# Side-chain replacements in an antibody against an Agromyces DUF1330 protein

The target was a DUF1330 domain-containing protein from Agromyces: MCCLLWAQPGLEDDLVAYEDRVLALLPDYGIEVTERIRSDRGPQRPVEVQLYRVPGQALLDAYLADPRRLELAAERDRVVARTELFRVSSP

The starting antibody Fv, with heavy (HC) and light (LC) chains each numbered sequentially, was: VH: EVQLVQSGAEVKKPGASVKVSCKASGYTSPYAQIHWVRQAPGQGLEWIGGIFELLGNTVYRRKFQGRVTMTADTSTSTVYMELSSLRSEDTAVYYCARLEVDPEDVVWGQGTLVTVSS VL: DVQVTQSPSSLSASVGDRVTITCRSSQSITDEEELISYSWYLHKPGKAPQLLIYEGSNRASGVPDRFSGSGSGTDFTLTISSLQPEDFATYYCMQSYAMRLTFGQGTKVEIK

Predicted structure:
């Protein structure tokens, strides 16, 4: 899976800090972050690009429903402007 | 091959509680979700809630929030659904379904008839 | 709560007919659209539901190729290209997101 994240204006560092907190939950679901890359270009581009190894959709669904993640919903709404998530594979 | 075996039929009076078990046999992964779905007579399938077996995290349909509790006993590979404050409209066949990591690998229990009558 | 509206509620058809069943979700289209999954199930009285289509368009193992799923956004379709005697059943679409499952109300396919 690939995730592209755009921050609300001026909240780029806060978005990264928010992502630190929610990505820390992923090992409980057997999900590995294989790459995490911060963009060095302006607001037209995502602040962060993340790649995950997800064993199956059931684990991702369970992560999305994690109460610890859900408690951070207000912070997510404050700092994340846009998310794009899609399946990817190695050639 | 995984099979789900549910506990037997139950007859209950209004206001009582029922606890239905769902036991997995065969090889199972630690990362399954167990969901409960019911069908009342003449009605469609209705989702009640689900549990992520490894961590015990639950999600309940809002309609059942406060009346349903799902628990997992990983030592026996058994999940339980308890529904309290039973009403006649809770009369249904209750199914458990195991959603594996691979989305095409869905296994259903045989169903448990719960009858609520005065 | 998300609602999934399935249409039609019932239909009468003959063996060999093409059958189309549709579902529409009240789920908002979001930047997380890839996290929403749609499935189709077949259900006969006295039997457990049977998975036909997962993730919108993939046939489960052992499901005949006369069954196909399609759709995008909030609108999804199951098509049976040539109805067979064993296909007379009730069909359900189901949306899955974040461990929440939502079934359509069902479509009963009956012999004409």
């Amino acid at each position: 899976m690939c995730c592209l994240l755009w921050a609300q204006p001026g909240l780029e560092d806060d978005l990264v800090a928010y992502e630190d907190r929610v990505l820390a939950l992923l090992p409980d679901y057997g999900i590995e972050v294989t790459e995490r890359i911060r963009s060095d270009r302006g607001p037209q581009r995502p602040v962060e690009v993340q790649l995950y190894r997800v064993p199956g959709q059931a684990l991702l669904d369970a992560y999305l429903a994690d109460p610890r993640r859900l408690e951070l919903a207000a912070e997510r709404d404050r700092v994340v402007a846009r998310t794009e998530l899609f399946r990817v594979s190695s050639p | 091959e995984v099979q789900l075996v549910q506990s037997g039929a139950e007859v209950k009076k209004p206001g009582a509680s029922v606890k239905v078990s769902c036991k997995a046999s065969g090889y199972t992964s630690p990362y399954a979700q167990i969901h409960w779905v019911r069908q009342a007579p003449g009605q469609g399938l209705e989702w009640i809630g689900g549990i992520f077996e490894l961590l015990g995290n639950t999600v309940y349909r809002r309609k059942f929030q406060g009346r349903v509790t799902m628990t997992a006993d990983t030592s026996t590979s058994t999940v339980y659904m308890e529904l309290s404050s039973l009403r006649s409209e809770d009369t249904a066949v209750y199914y458990c379904a195991r959603l594996e990591v691979d989305p095409e690998d869905v296994v259903w229990g045989q169903g448990t008839l719960v009858t609520v009558s005065s | 709560d998300v609602q999934v509206t399935q249409s039609p509620s019932s239909l009468s058809a003959s063996v060999g007919d093409r059958v189309t069943i549709t579902c529409r979700s009240s789920q908002s289209i979001t930047d997380e659209e890839e996290l929403i999954s749609y499935s189709w199930y077949l259900h006969k009285p006295g039997k457990a539901p049977q998975l036909l289509i997962y993730e919108g368009s993939n046939r489960a193992s052992g499901v005949p190729d006369r069954f196909s799923g399609s759709g995008s956004g909030t609108d999804f379709t199951l098509t049976i290209s040539s109805l067979q005697p064993e296909d007379f059943a009730t069909y359900y679409c189901m949306q899955s997101y974040a461990m929440r499952l939502t079934f359509g109300q069902g479509t009963k396919v009956e012999i004409k």

All structures and effects on binding were computational predictions, not measurements.

## Round 1: LC D31E and S37Y

In the starting design, the first template, LC D31 lay against target T83 and hydrogen-bonded to its backbone, while LC S37 grazed target Q57. With glutamate and tyrosine in their places, the variant was predicted to perform on a par with the template, which stayed. LC Y37 settled against target Q57 but LC E31 found no steady partner, so a gain may have offset a loss.

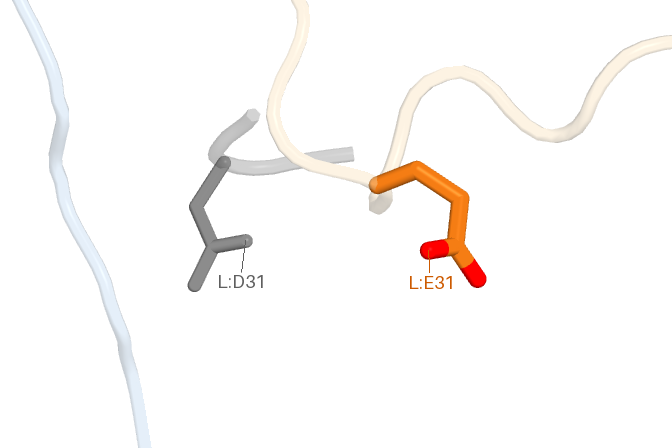
LC D31E, with the old binder laid onto the new pose, the old side chain gray and the new orange; target residues, blue elsewhere, are too distant to appear. Throughout, dashed lines are the polar contacts of just the one model drawn; only those that persist from model to model count as bonds in the text.

## Round 2: HC V101L with LC E55N, A98H and M99L

HC V101 had rested on target P55 and L59, and LC E55 had brushed target Q57 and R87. LC A98 had met target L64, and LC M99 target D61, A62 and A65. Binding was expected to decrease sharply with these replacements, and none was kept. The variant could not be placed reliably on the target, leaving the cause unknown.

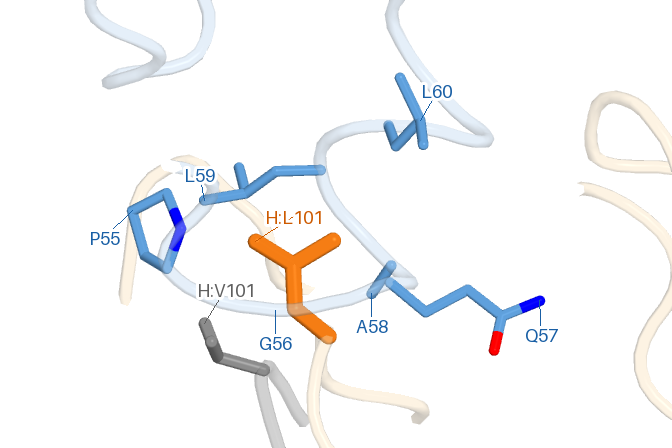
HC V101L laid onto the template's pose, near target P55, G56 and L59.

## Round 3: HC L54K with LC D31L, E34Y and M99V

HC L54 had only skimmed target D28. LC D31 had bonded to the backbone of target T83, LC E34 had touched target F86, and LC M99 had covered target D61, A62 and A65. The computed binding call was a large loss, so the template stood. No dependable pose emerged to show which replacement mattered.

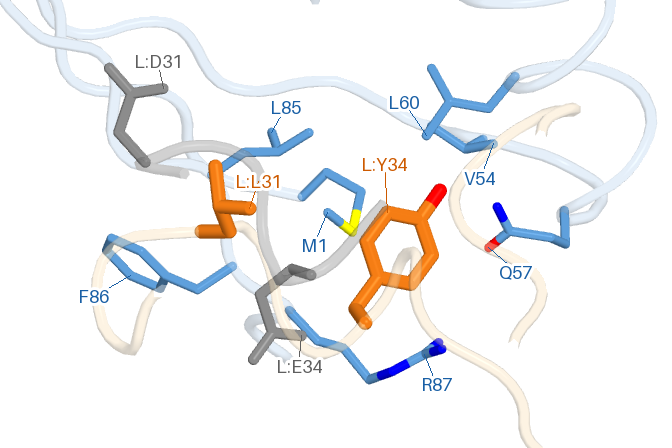
LC E34Y and D31L, with target residues including L85, F86 and R87.

## Round 4: HC F52Y and LC A98G

HC F52, nestled against target Y29, L59 and A62, gained a hydroxyl, and LC A98, beside target L64, lost its methyl group. The variant was predicted to bind far less strongly and was dropped. Its placement was uncertain, though burying a polar group or loosening a loop with glycine could each be costly.

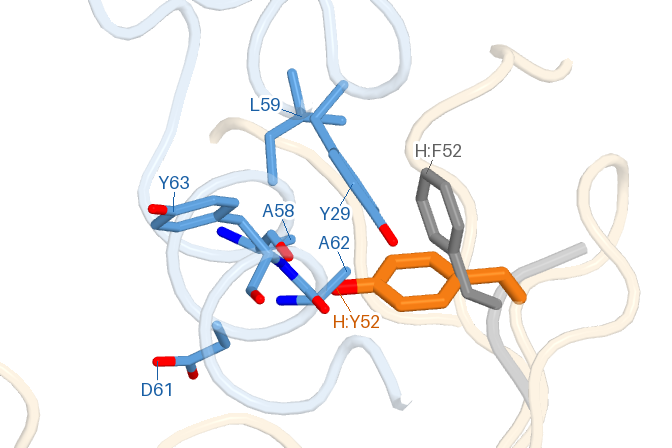
HC F52Y superposed on the template's pose, near target Y29, L59 and A62.

## Round 5: HC Q33Y and V101N

HC Q33 had hydrogen-bonded to the backbone of target A58, and HC V101 had made nonpolar contact with target P55 and L59. Introducing tyrosine and asparagine greatly lowered predicted affinity, and both were discarded. The complex was too uncertain to read, but the ring may have crowded the target helix, or the amide may have suited the nonpolar patch poorly.

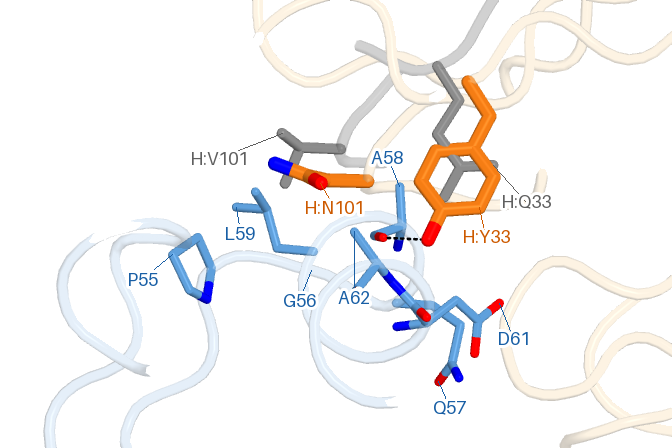
HC V101N and Q33Y, with target residues including P55, A58 and L59.

## Round 6: HC Y31L and V101L with LC E32Y and S37T

HC Y31 had lain on target Y29, G30 and L59, and HC V101 on target P55 and L59. LC E32 had formed a salt bridge with target R76, while LC S37 had scarcely reached target Q57. With these replacements, modelled binding weakened greatly, and the template remained. Without a trustworthy pose, the loss could not be traced to any one change.

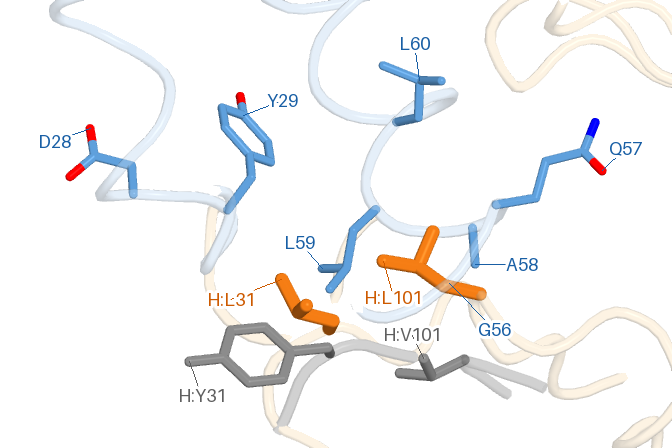
HC Y31L and V101L laid onto the template's pose, near target Y29, G56 and L59.

## Round 7: LC E55D and A98K

LC E55, in faint contact with target Q57 and R87, was shortened, and LC A98, against target L64, became a long, charged lysine. This form was predicted to perform worse than the template and was set aside. LC K98 still met target L64, LC D55 had no steady contact, and LC S96 lost its hydrogen bond to target D61. The lysine may have disturbed the loop carrying that bond.

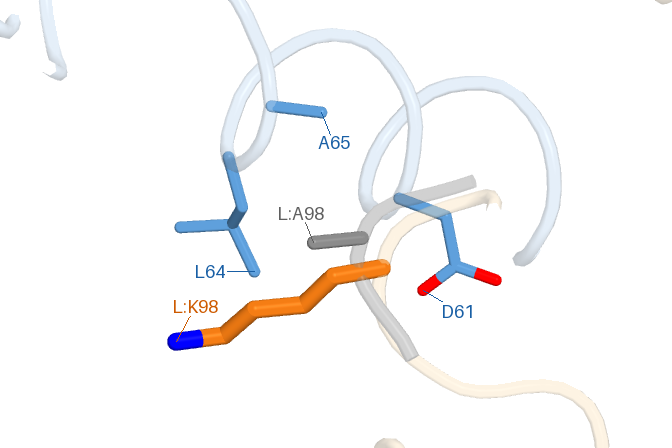
LC A98K beside target D61, L64 and A65.

## Round 8: HC E100Y and LC D31E

HC E100 had just grazed target A58, and LC D31 had held the backbone of target T83. With tyrosine and glutamate there, binding was expected to increase, and this variant became the template.

The contacts did not explain the gain. HC Y100 still only grazed target A58, LC E31 leaned on target T83 without the hydrogen bond, and HC V101 lost contact with target L59. LC D31E had brought no net gain in round 1, which hinted at a role for HC E100Y, but neither was tested alone.

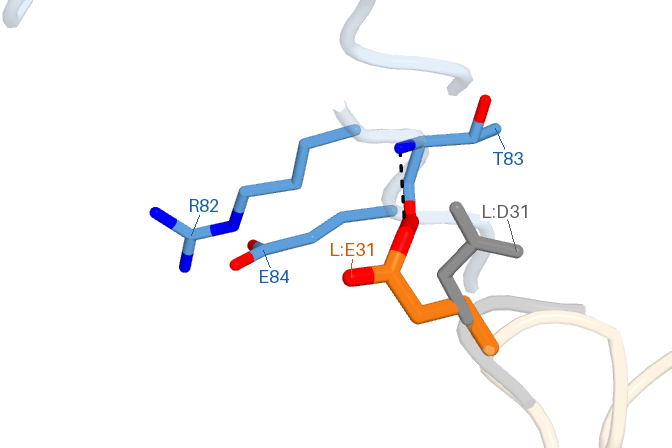
LC D31E beside target R82, T83 and E84.

## Round 9: HC N57D and L99I

HC N57 had hydrogen-bonded to target Y29 and rested on target P67, while HC L99 had hardly touched target A58. The computed call for aspartate and isoleucine was a large loss, and neither was kept. HC I99 stayed marginal. HC D57 still met target P67 but lost the hydrogen bond and sat near target D66, so repulsion between the two acids probably contributed.

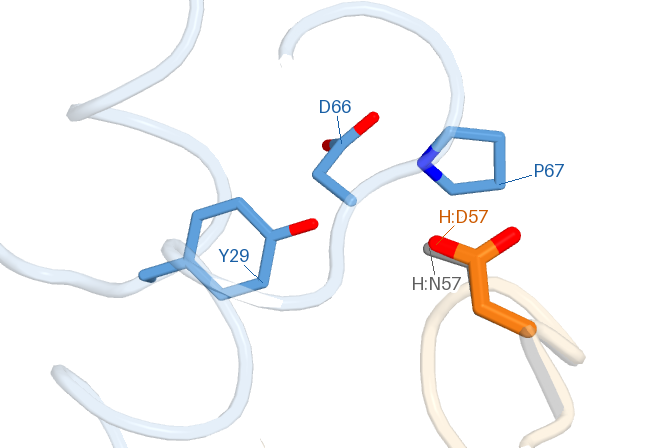
HC N57D among target Y29, D66 and P67.

## Round 10: LC L35F and Y97H

LC L35 had occupied the patch of target L60, L64 and L85, its backbone bonded to target Q57. LC Y97 had brushed target D61 and L64. The variant was predicted to bind less strongly, leaving the template unchanged. LC F35 kept the leucine's contacts and added target M1, while LC H97 brushed only target D61. These contacts offered no clear reason for the loss.

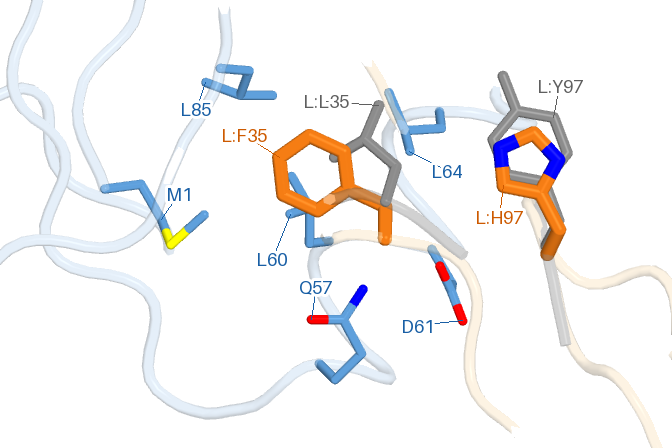
LC L35F and Y97H, with target residues including M1, D61, L64 and L85.

## Round 11: HC L55I and LC S96T

HC L55 had lain against target D28 and Y29, and LC S96 had hydrogen-bonded to target D61. Introducing these beta-branched replacements lowered predicted affinity, and they were dropped. HC I55 kept its partners and HC Y31 picked up target G30, but LC T96 barely reached target D61. The missing hydrogen bond was the likeliest cost.

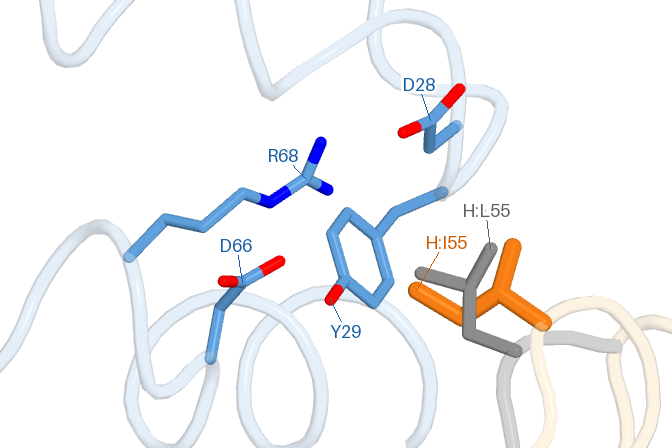
HC L55I near target D28, Y29, D66 and R68.

## Round 12: HC P30K and L99G

HC P30 had made no steady contact, and HC L99 had only skimmed target A58. With lysine and glycine in their places, modelled binding weakened severely, so the template stood. No reliable complex was obtained. Removing a proline and adding a glycine both free the backbone, so the binding loops may have lost their shape.

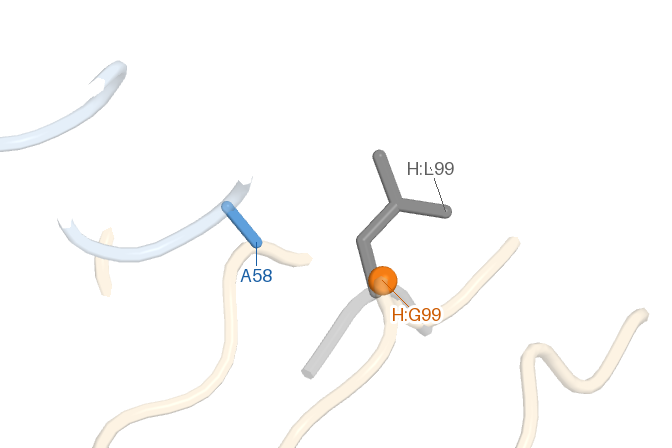
HC L99G laid onto the template's pose, beside target A58.

## Round 13: HC F52V and V101L

HC F52, spanning target Y29, L59 and A62, was made smaller, and HC V101, on target P55, larger. This form was predicted to perform far worse than the template and was discarded. HC L101 reached target L59, but HC V52 retained only a faint touch on target A62. Losing the ring's broad nonpolar surface probably drove the decline.

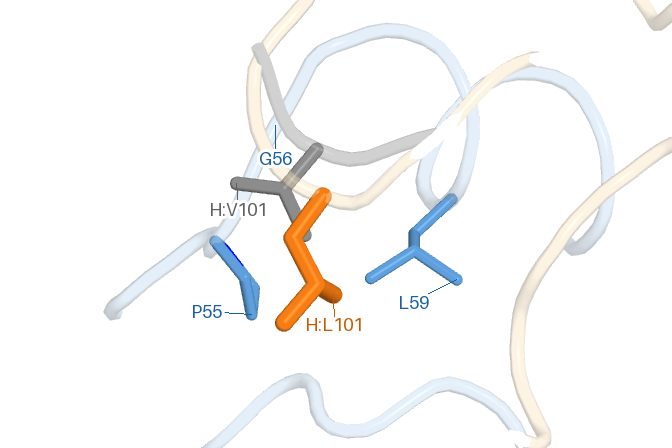
HC V101L beside target P55, G56 and L59.

## Round 14: LC E32Y and S96R

LC E32 had been salt-bridged to target R76, and LC S96 hydrogen-bonded to target D61. Once tyrosine and arginine replaced them, binding was expected to increase, and both entered the template.

LC Y32 spread over target L64, R76, T83 and L85 and hydrogen-bonded to that arginine. LC R96 lay against target A58 and D61, forming a salt bridge with the latter. HC Q33 also bonded to target D61, HC Y31 met target G30 and HC V101 met target G56, although the LC L35 backbone released target Q57. A ring suited to a mixed surface and a positive charge facing an acid could both have helped.

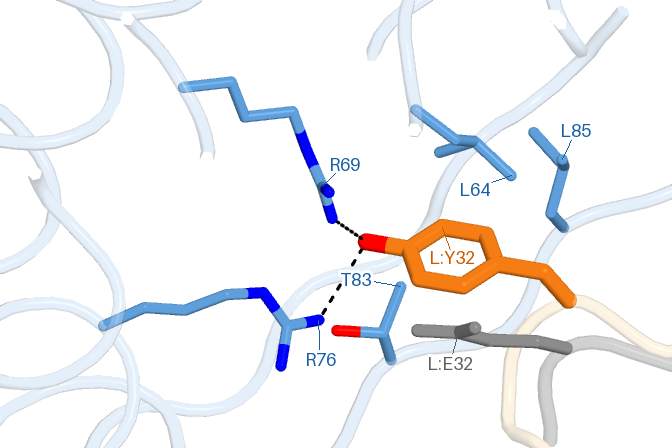
LC E32Y among target L64, R69, R76, T83 and L85.

## Round 15: HC Y31E and V101L

HC Y31 had covered target Y29, G30 and L59, and HC V101 target P55 and G56. The computed call for glutamate and leucine was essentially no change, so the template was retained. HC E31 only brushed the tyrosine's partners, while HC L101 added target L59 to the valine's. The longer side chain may have made up for the lost ring.

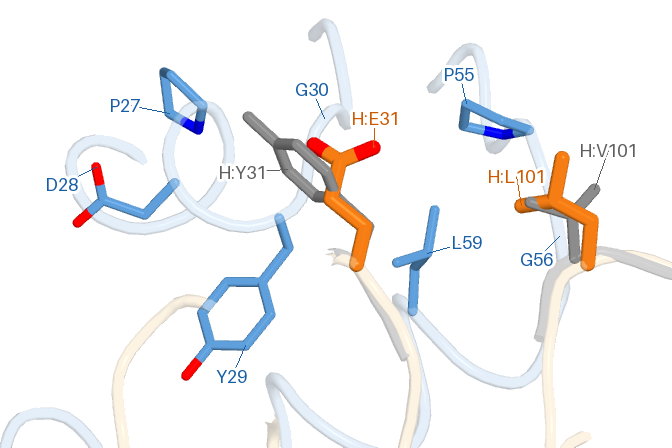
HC V101L and Y31E, with target residues including Y29, G30, P55 and L59.

## Round 16: HC F52P and L54I with LC E31Q and Y32K

HC F52 had pressed on target Y29, L59 and A62, and HC L54 had grazed target D28. LC E31 had paired with target R76 and touched target T83, while LC Y32 had covered both, along with target L64 and L85. The variant was predicted to bind much less strongly and was dropped. Its pose was unresolved, but removing two well-seated rings and putting lysine near target R76 were plausible causes.

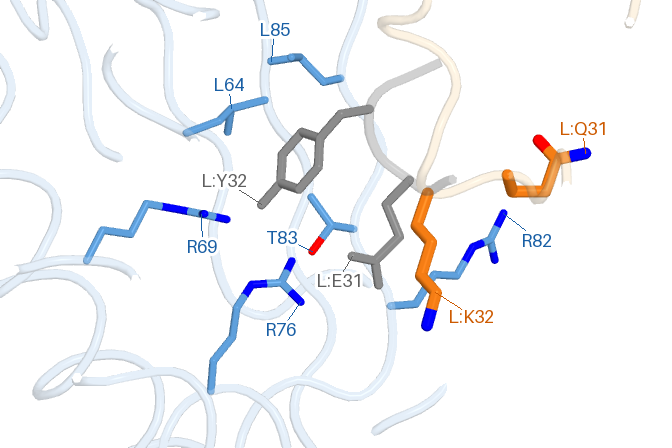
LC Y32K and E31Q superposed on the template's pose, near target R69, R76 and T83.

## Round 17: HC L55N with LC Y32L, E34Q and L35Y

HC L55 had rested on target D28 and Y29, and LC Y32 on target L64, R76, T83 and L85. LC E34 had touched target F86 and paired with target R87, while LC L35 had met target Q57, L60, L64 and L85. Introducing the replacements lowered predicted affinity steeply, and none was kept.

HC N55 hydrogen-bonded to target Y29, LC Q34 shifted to target L85, and LC Y35 kept the target leucines, but LC L32 merely grazed target R76. LC A98 gained target A65, whereas HC Y31 lost target G30 and LC R96 lost target A58. The lost LC Y32 contacts and LC E34 salt bridge may have outweighed the additions.

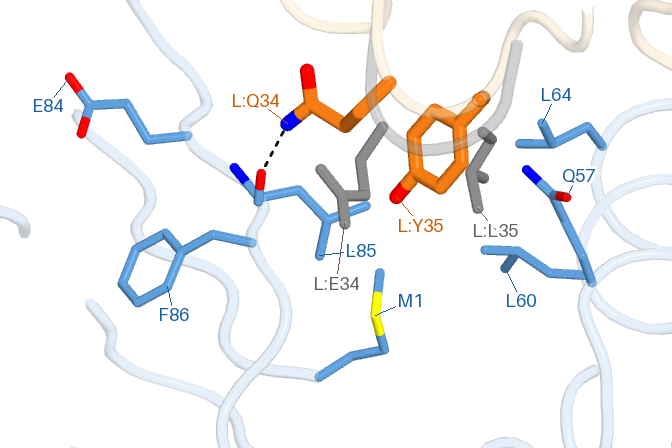
LC L35Y and E34Q, with target residues including L60, L64, L85 and F86.

## Round 18: HC L54P, L99Q and V101L with LC T30V

HC L54 had skimmed target D28, and HC V101 had sat on target P55 and G56. HC L99 and LC T30 had no steady partners. With these replacements, modelled binding improved, and all were carried forward.

HC L101 lay on target G56 and L59, HC Q99 grazed target A58, and HC P54 and LC V30 made no lasting contact. LC E31 left target T83 to lean on target R76 and gain a salt bridge with target R69. LC E34 traded target F86 for a hydrogen bond to the backbone of target L85, and HC Y31 lost target G30. Better nonpolar contact and charge pairing may both have contributed, though no replacement was isolated.

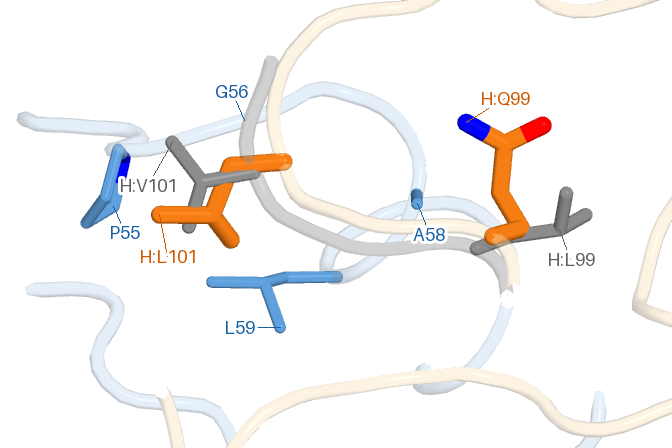
HC V101L and L99Q near target P55, G56, A58 and L59.

## The resulting design

The best design overall carried HC L54P, L99Q, E100Y and V101L with LC T30V, D31E, E32Y and S96R. It was predicted to bind far better than the start, with a confidently modelled interface.

Its sequence was: VH: EVQLVQSGAEVKKPGASVKVSCKASGYTSPYAQIHWVRQAPGQGLEWIGGIFEPLGNTVYRRKFQGRVTMTADTSTSTVYMELSSLRSEDTAVYYCARQYLDPEDVVWGQGTLVTVSS VL: DVQVTQSPSSLSASVGDRVTITCRSSQSIVEYEELISYSWYLHKPGKAPQLLIYEGSNRASGVPDRFSGSGSGTDFTLTISSLQPEDFATYYCMQRYAMRLTFGQGTKVEIK

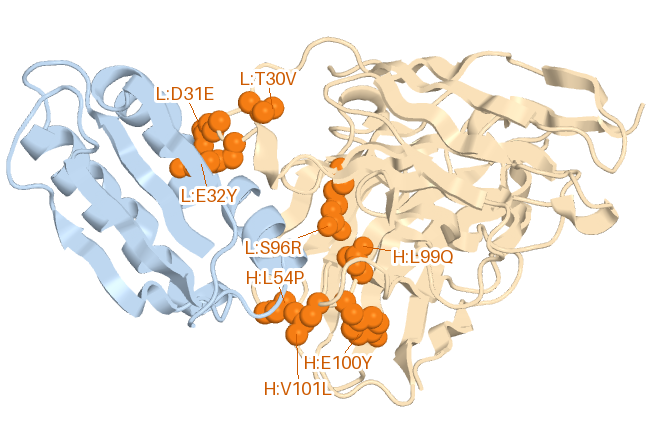
The whole final complex, with the target pale blue, the binder pale orange and side chains differing from the start as orange spheres.

## What this target wanted from a binder

On the heavy chain, the predictions favored nonpolar cover around target Y29 and L59, from HC F52, L55 and L101, with a neutral hydrogen-bonding amide at HC 57. HC Q33 supplied bonds to target A58 and D61. HC Y31 also lay on this surface but appeared more negotiable.

On the light chain, they favored matched charges, with LC R96 facing target D61 and LC E31 facing target R69 and R76. LC Y32 and L35 covered target L64 and L85, while the small LC A98 and flexible LC M99 lay along the target helix.

The predictions argued against an acid at HC 57 near target D66, an aromatic ring at LC 35, losing the polar link from LC 96 to target D61, new glycines in the binding loops, and replacing HC F52, LC A98 or LC M99. Because every round combined replacements, each of these preferences remained an inference.